The target is a bacterial DUF7674 domain-containing protein: MIDKDEMFPPILKASPSFTPMWEEFLEEWKDENDLPLYLVLGELSRHIASLVEARKVDELKEIFLIVEHWHIEGSAYVKEAATVGLLEELQGENNAVSIEAYLLTESKRWWLKVNEFWDSGKLIRES

The starting binder is a 116-residue nanobody: QLQLVESGGGLVQAGGSMRLSCAASGTDIPSMMGWHRQAPGKQRELVAKILYRRFLYDDSVKGRFTISRDNTKNTVYLQMNSLKVEDTAVYYCAAGEAETLEFSYWGQGTQVTVSS

The two are predicted to dock like this:
């Protein structure tokens, strides 16, 4: 099972270019016992969007393999963070369609469920 | 486990305002929350929902109702302004789990009655 403190070390190994943002986040929140990881997941979303524009295909594949494991083996916190903290943020990026191409089986399933969640109010009303 | 209790309902004159509260107990308030309503003889319908920092309102209440959350009080609110007779319903607070993205916890509801 992947706990919240195990989320980012693999990301930093897969994407060393994210390390400056991660270190800035740690310095900003150094006095807190409970790091607001959802904030840095927002930064990871922007970083992924930039990697897509830079066509860093191998790096992106490694990142999304890690995210796939969050969905499968994560604690309740990690699974929620993967879906709400990351996938929902990625859907808001200008190049979300290009990002979607990197999703694996579980991350794609949750991507679609997030879309359905935001559409469900309309379906209930129109039925 | 998670328990949701609505309060703040009652009788209000058309054009008035009312604030509903949904207190959570048993756990911290989930990131997935919503308000639904059901008028007699009608289907339950979505009023407003929030997932983390995004929210959506039904078109019939947009601009008049505001959903908000206060994590320090473990409470979600529905501020209802410019109330209309057609807003009369039992209002339900709902919570879901991000692992299913479905509303699975429901309060018992609070009656809102808007008189002309």
């Amino acid at each position: 099972m992947i706990d919240k403190d195990e989320m980012f070390p693999p990301i930093l190994k897969a994407s060393p270019s994210f390390t400056p943002m991660w270190e800035e986040f740690l310095e900003e929140w150094k006095d807190e016992n409970d790091l607001p990881l959802y904030l840095v997941l927002g930064e990871l979303s922007r970083h992924i969007a930039s990697l897509v524009e830079a066509r860093k295909v191998d790096e992106l594949k490694e990142i999304f393999l890690i995210v796939e494991h969050w969905h499968i083996e994560g604690s309740a916190y990690v699974k929620e963070a993967a879906t709400v903290g990351l996938l929902e943020e990625l859907q808001g990026e200008n190049n979300a369609v290009s990002i979607e191409a990197y999703l694996l089986t579980e991350s794609k399933r949750w991507w679609l469920k997030v879309n359905e969640f935001w559409d469900s109010g309309k379906l209930i009303r129109e039925s | 486990q998670l328990q949701l209790v609505e309060s703040g309902g009652g009788l209000v004159q058309a054009g008035g305002s009312m604030r509903l509260s949904c207190a959570a107990s048993g756990t911290d308030i989930p990131s997935m929350m919503g308000w639904h309503r059901q008028a007699p003889g009608k289907q339950r319908e979505l009023v407003a929902k929030i997932l983390y920092r995004r929210f959506l309102y039904d078109d019939s209440v947009k601009g008049r109702f505001t959903i908000s959350r206060d994590n320090t009080k473990n409470t979600v609110y529905l501020q209802m302004n410019s109330l209309k007779v057609e807003d009369t319903a039992v209002y339900y607070c709902a919570a879901g789990e991000a692992e299913t993205l479905e509303f699975s916890y429901w309060g018992q509801g609070t009656q809102v009655t808007v008189s002309s």

Residues are numbered sequentially along each chain, not by an antibody scheme. The site is mostly helical, with the target's nonpolar Val84, Phe117 and Trp118 lying alongside its acidic Glu80, Glu88 and Glu89. The nanobody meets it with all three binding loops, CDR1, CDR2 and CDR3. All structures here are modeled, and the effects on binding are estimates that no experiment has tested.

The first variant, Ser31→Asn in CDR1, outperforms the starting design in silico. Both side chains hydrogen-bond to the target's Glu80. Asparagine's longer amide may reach that carboxylate at a better angle, though the contacts alone don't explain the gain. Asn31 becomes part of the working design, against which the next change is judged.

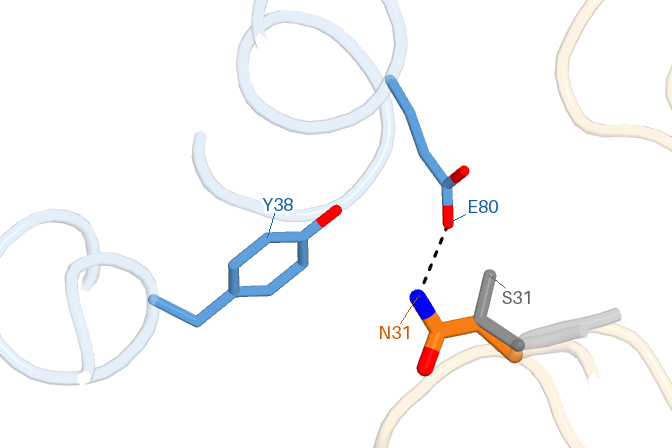
Ser31→Asn beside the target's Tyr38 and Glu80, with the old side chain in gray, the new one in orange and target residues in blue. Each close-up shows one of several predicted models, with close polar atoms joined by dashes; some don't hold up in repeat predictions, and the text doesn't count them.

Met32→Tyr, one position along, is strongly disfavored by the calculation. Methionine rests against the target's Phe117, whereas with tyrosine the model finds no reliable placement for the nanobody. A rigid, bulky ring probably cannot fit where the flexible chain does, so Met32 stays.

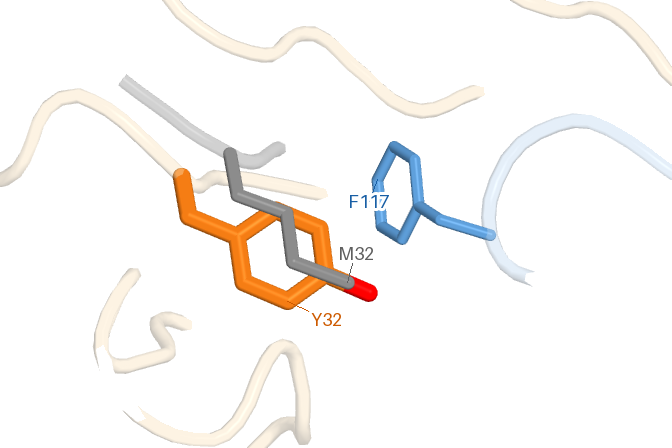
Met32→Tyr next to the target's Phe117.

Pairing Met32→Leu with Tyr52→Pro in CDR2 also underperforms by a wide margin. In the working design, Met32 touches the target's Phe117 and Tyr52 lies against its Tyr38 and Val84; the variant has no convincing bound arrangement. Proline removes an aromatic surface and constrains the backbone, making it a plausible culprit, but this variant cannot separate the two changes.

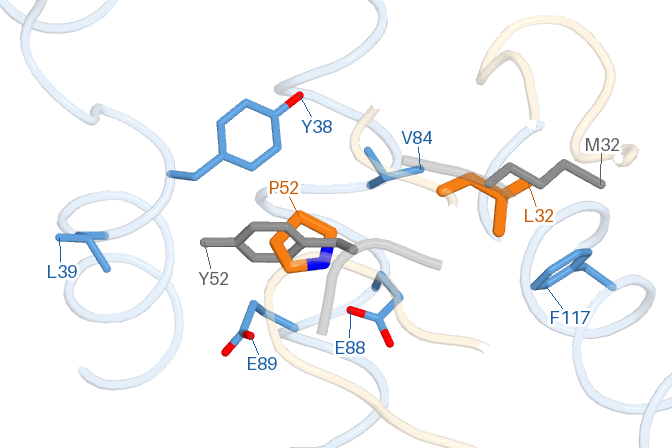
Tyr52→Pro and Met32→Leu among target residues including Tyr38, Val84 and Phe117.

The calculation heavily disfavors Arg54→Leu in CDR2. Arginine stretches along the target's Glu88 and Trp118, and without it the predicted complex becomes uncertain. Leucine keeps some nonpolar surface but lacks the reach and positive charge that likely suit a spot between an acid and an aromatic ring.

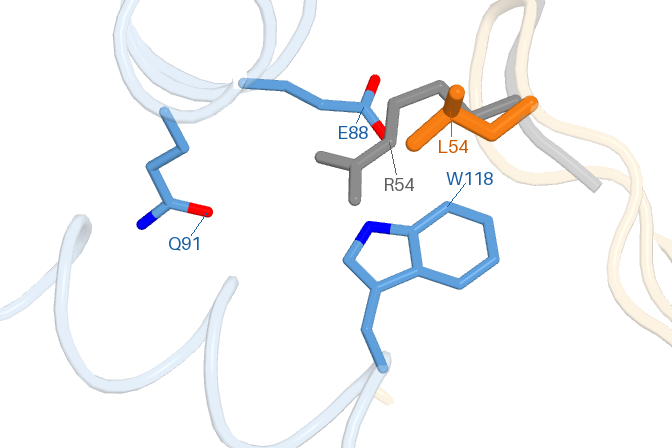
Arg54→Leu laid onto the earlier design's pose, with the target's Glu88, Gln91 and Trp118.

Arg54→Ile together with Glu99→Phe in CDR3 greatly underperforms in silico. Glu99 only grazes the target's Trp110, while Arg54 sits against its Glu88 and Trp118. With both replaced, no dependable pose emerges. That fits a need for arginine at position 54, although the phenylalanine may contribute too.

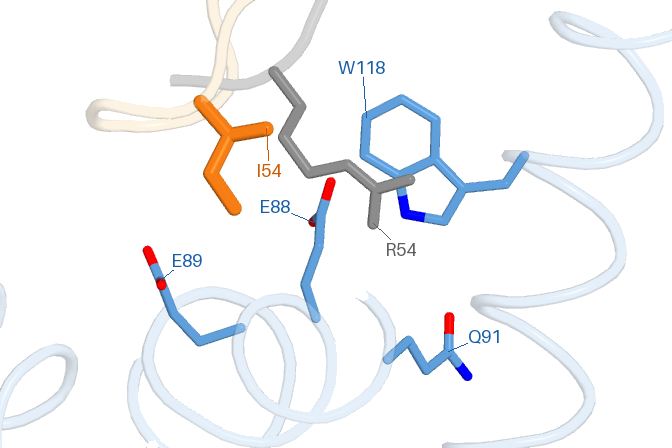
Arg54→Ile near the target's Glu88, Glu89, Gln91 and Trp118.

Leu51→Lys in CDR2 is sharply disfavored. Leucine nestles among the target's Val84, Glu88, Phe117 and Trp118, and the lysine variant cannot be placed with confidence. Even with a glutamate nearby, burying a charge in such greasy surroundings probably costs too much.

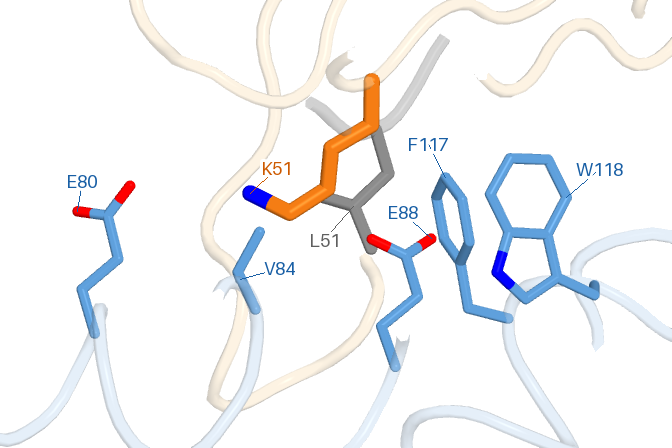
Leu51→Lys laid onto the earlier design's pose, amid the target's Val84, Glu88, Phe117 and Trp118.

Combining Met32→Leu with Ala98→Val in CDR3 is favored by the calculation. Leu32 keeps the contact with the target's Phe117. Where alanine touches only the target's Glu80, valine also reaches Thr83 and Val84, plausibly filling spare room. Elsewhere, the binder's Leu101 trades the target's Trp110 for Phe117, and the binder's Phe103 loses its own contact with that ring.

Neither change can claim the gain alone, and both enter the working design. Since Leu32 is acceptable here, proline looks the likelier cause of the earlier paired loss.

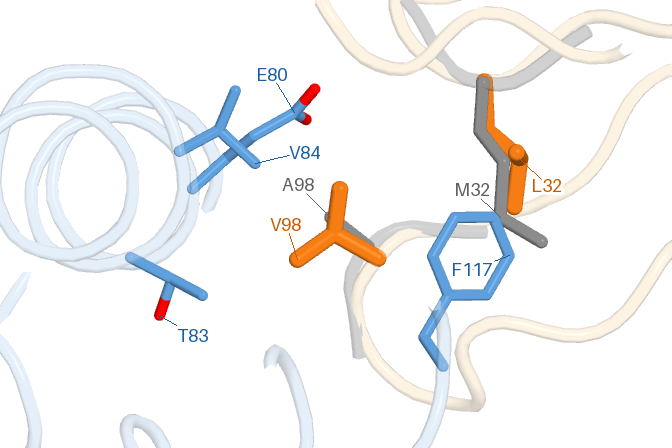
Ala98→Val and Met32→Leu with the target's Glu80, Thr83, Val84 and Phe117.

Val98→Asp badly underperforms this new working design. Valine's contacts with the target's Glu80, Thr83 and Val84 disappear, and aspartate finds no lasting partner. The nanobody shifts, bringing its Glu99 against the target's Trp110. Lost nonpolar packing and repulsion from Glu80 on the target are both reasonable explanations.

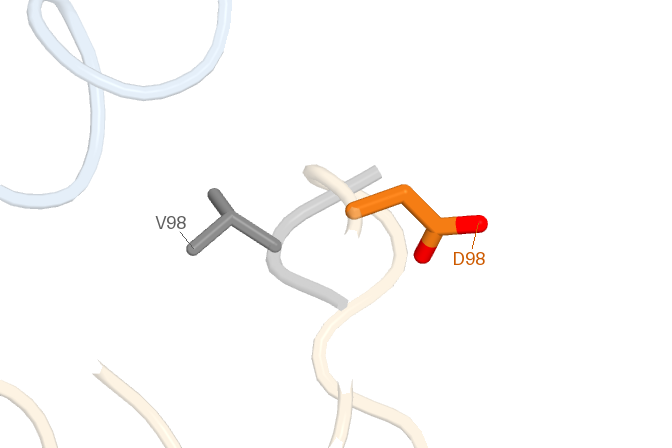
Val98→Asp with the old binder laid onto the new pose and no target residue close enough to draw.

Arg53→Lys in CDR2 comes out about level in silico. Either residue forms a salt bridge with the target's Glu89, which suggests that charge matters more here than shape. Lysine avoids arginine's close approach to the target's positively charged Arg46, but with no clear benefit, so Arg53 remains.

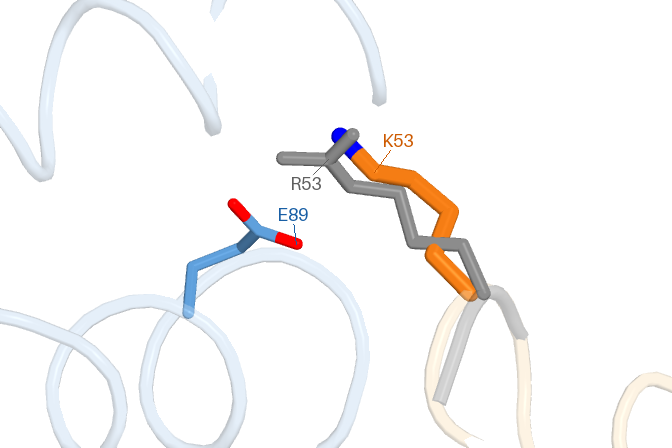
Arg53→Lys beside the target's Glu89.

A variant carrying Leu51→Val and Arg54→Asn is strongly disfavored. The original pair covers the target's Val84, Glu88, Phe117 and Trp118, and the replacements leave the model unsure where the nanobody sits. Both are shorter and may fail to span the gap, though their effects can't be told apart.

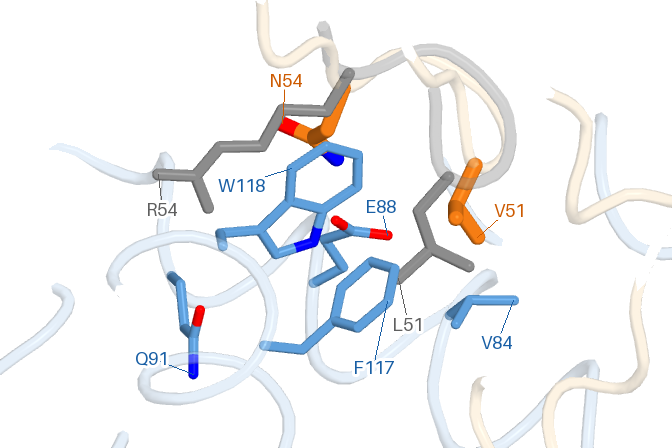
Leu51→Val and Arg54→Asn facing the target's Val84, Glu88, Phe117 and Trp118.

With Lys49→Leu in CDR2, the design underperforms by a large margin. Leucine still leans on the target's Phe117 and Trp118, but it cannot make lysine's hydrogen bond to the Phe117 backbone. The binder's Leu101 also loses touch with the target's Val114. Packing alone appears insufficient at position 49.

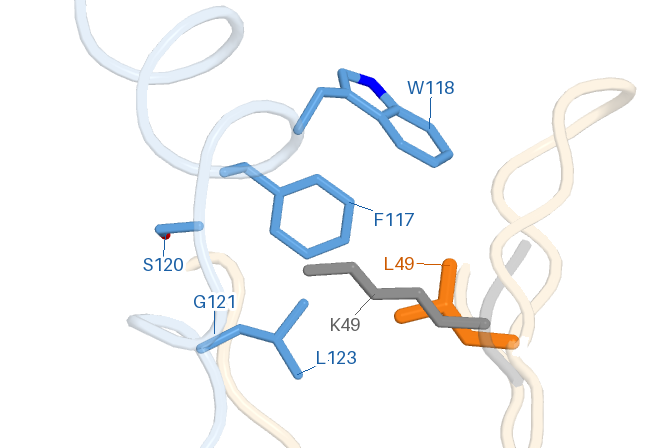
Lys49→Leu near the target's Phe117, Trp118, Ser120, Gly121 and Leu123.

Leu51→Lys plus Arg54→Ser is heavily disfavored by the calculation. Packing against the target's Val84, Glu88, Phe117 and Trp118 gives way to an unresolved binding mode. Lys51 is already damaging by itself, so this says little about serine.

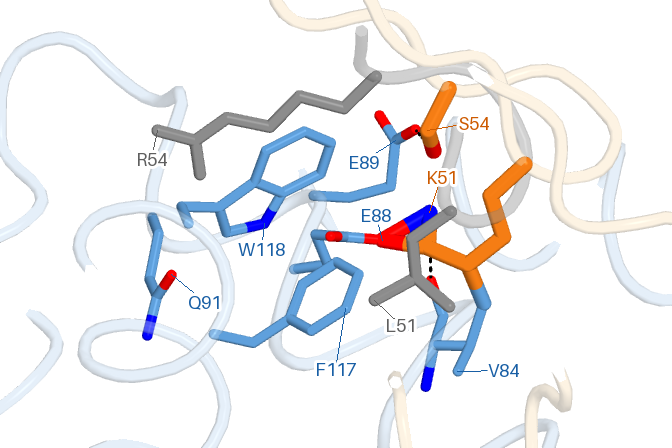
Leu51→Lys and Arg54→Ser with target residues including Val84, Glu88, Phe117 and Trp118.

Leu56→Lys in CDR2 outperforms the working design in silico. Leucine touches the target's Trp118 and Gly121; lysine keeps the Trp118 packing and adds a hydrogen bond to that residue's backbone. The binder's Lys49 also gains a bond to the backbone of the target's Ser120. Carbonyls at a helix end often lack partners, which may explain why an amino group suits this spot. Lys56 is carried forward.

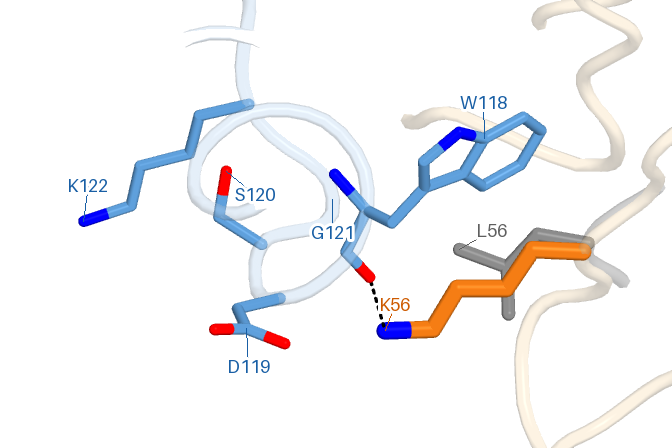
Leu56→Lys alongside the target's Trp118, Asp119, Ser120, Gly121 and Lys122.

Glu99→Arg in CDR3 underperforms in silico. Both side chains merely brush the target's Trp110, so direct contacts don't account for the drop. Glu99 is retained.

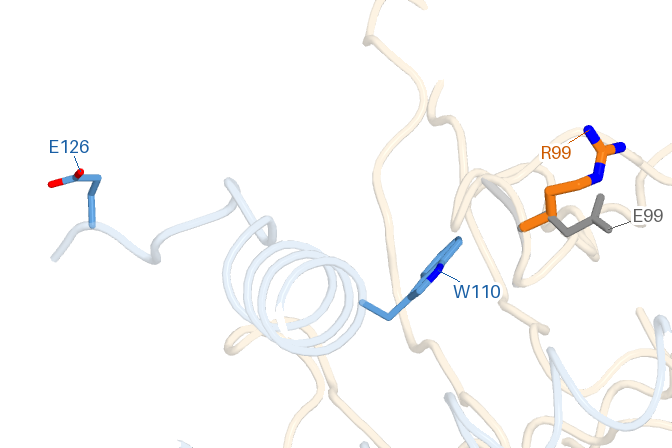
Glu99→Arg with the target's Trp110 and Glu126.

The calculation strongly disfavors Arg54→Leu combined with Leu101→Thr in CDR3. Beforehand, Arg54 meets the target's Glu88 and Trp118, and Leu101 lies across its Lys113, Val114 and Phe117; afterward, there is no trustworthy pose. Leu54 alone causes a large drop in an earlier variant, leaving threonine's share unknown.

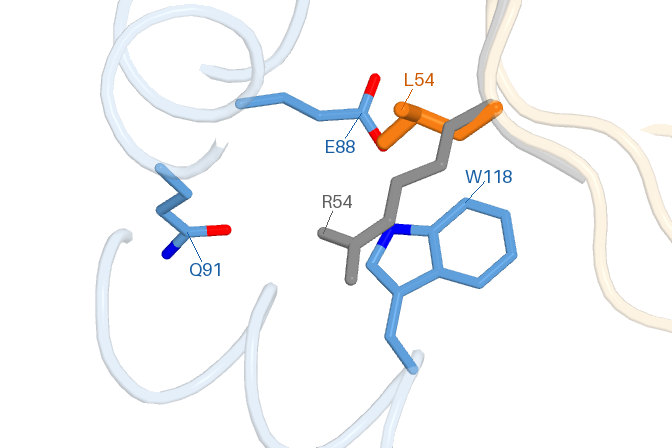
Arg54→Leu laid onto the earlier design's pose, beside the target's Glu88, Gln91 and Trp118.

The best design of the series carries Ser31→Asn, Met32→Leu, Leu56→Lys and Ala98→Val. It far outperforms the start in silico, and its interface is confidently predicted. Its sequence is: QLQLVESGGGLVQAGGSMRLSCAASGTDIPNLMGWHRQAPGKQRELVAKILYRRFKYDDSVKGRFTISRDNTKNTVYLQMNSLKVEDTAVYYCAAGEVETLEFSYWGQGTQVTVSS

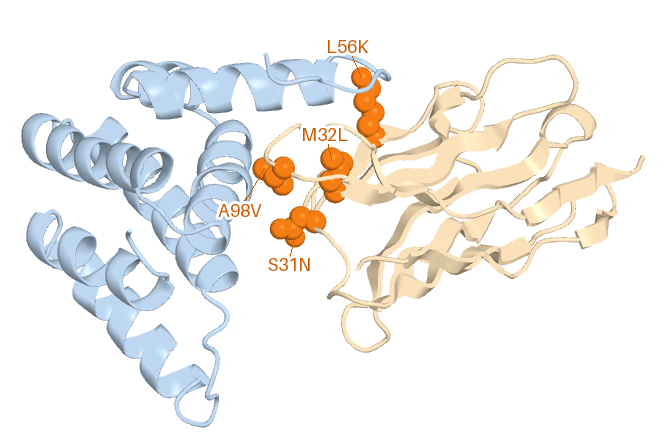
The whole final complex, with the target in pale blue, the binder in pale orange and the side chains that differ from the start as orange spheres.

Against this target, the predictions favor a snug nonpolar center. The binder's Leu51 sits among the target's Val84, Phe117 and Trp118, supported by binder residues Leu32 and Leu101 on the phenylalanine and by Tyr52 and Val98 on the valine.

Around that center, they favor polar side chains with specific partners. The binder's Lys49 and Lys56 pack against aromatic residues while donating hydrogen bonds to the target backbone. Position 54 does best as arginine, beside the target's Glu88 and Trp118, and position 53 accepts either arginine or lysine opposite its Glu89. In the final model, the binder's Asn31 hydrogen-bonds to the target's Tyr38 and Glu80.

The calculations argue against lysine at binder position 51, aspartate at 98, tyrosine at 32, arginine at 99, and leucine in place of Lys49 or Arg54. Proline at 52 is probably also best avoided, though it appears only alongside another change.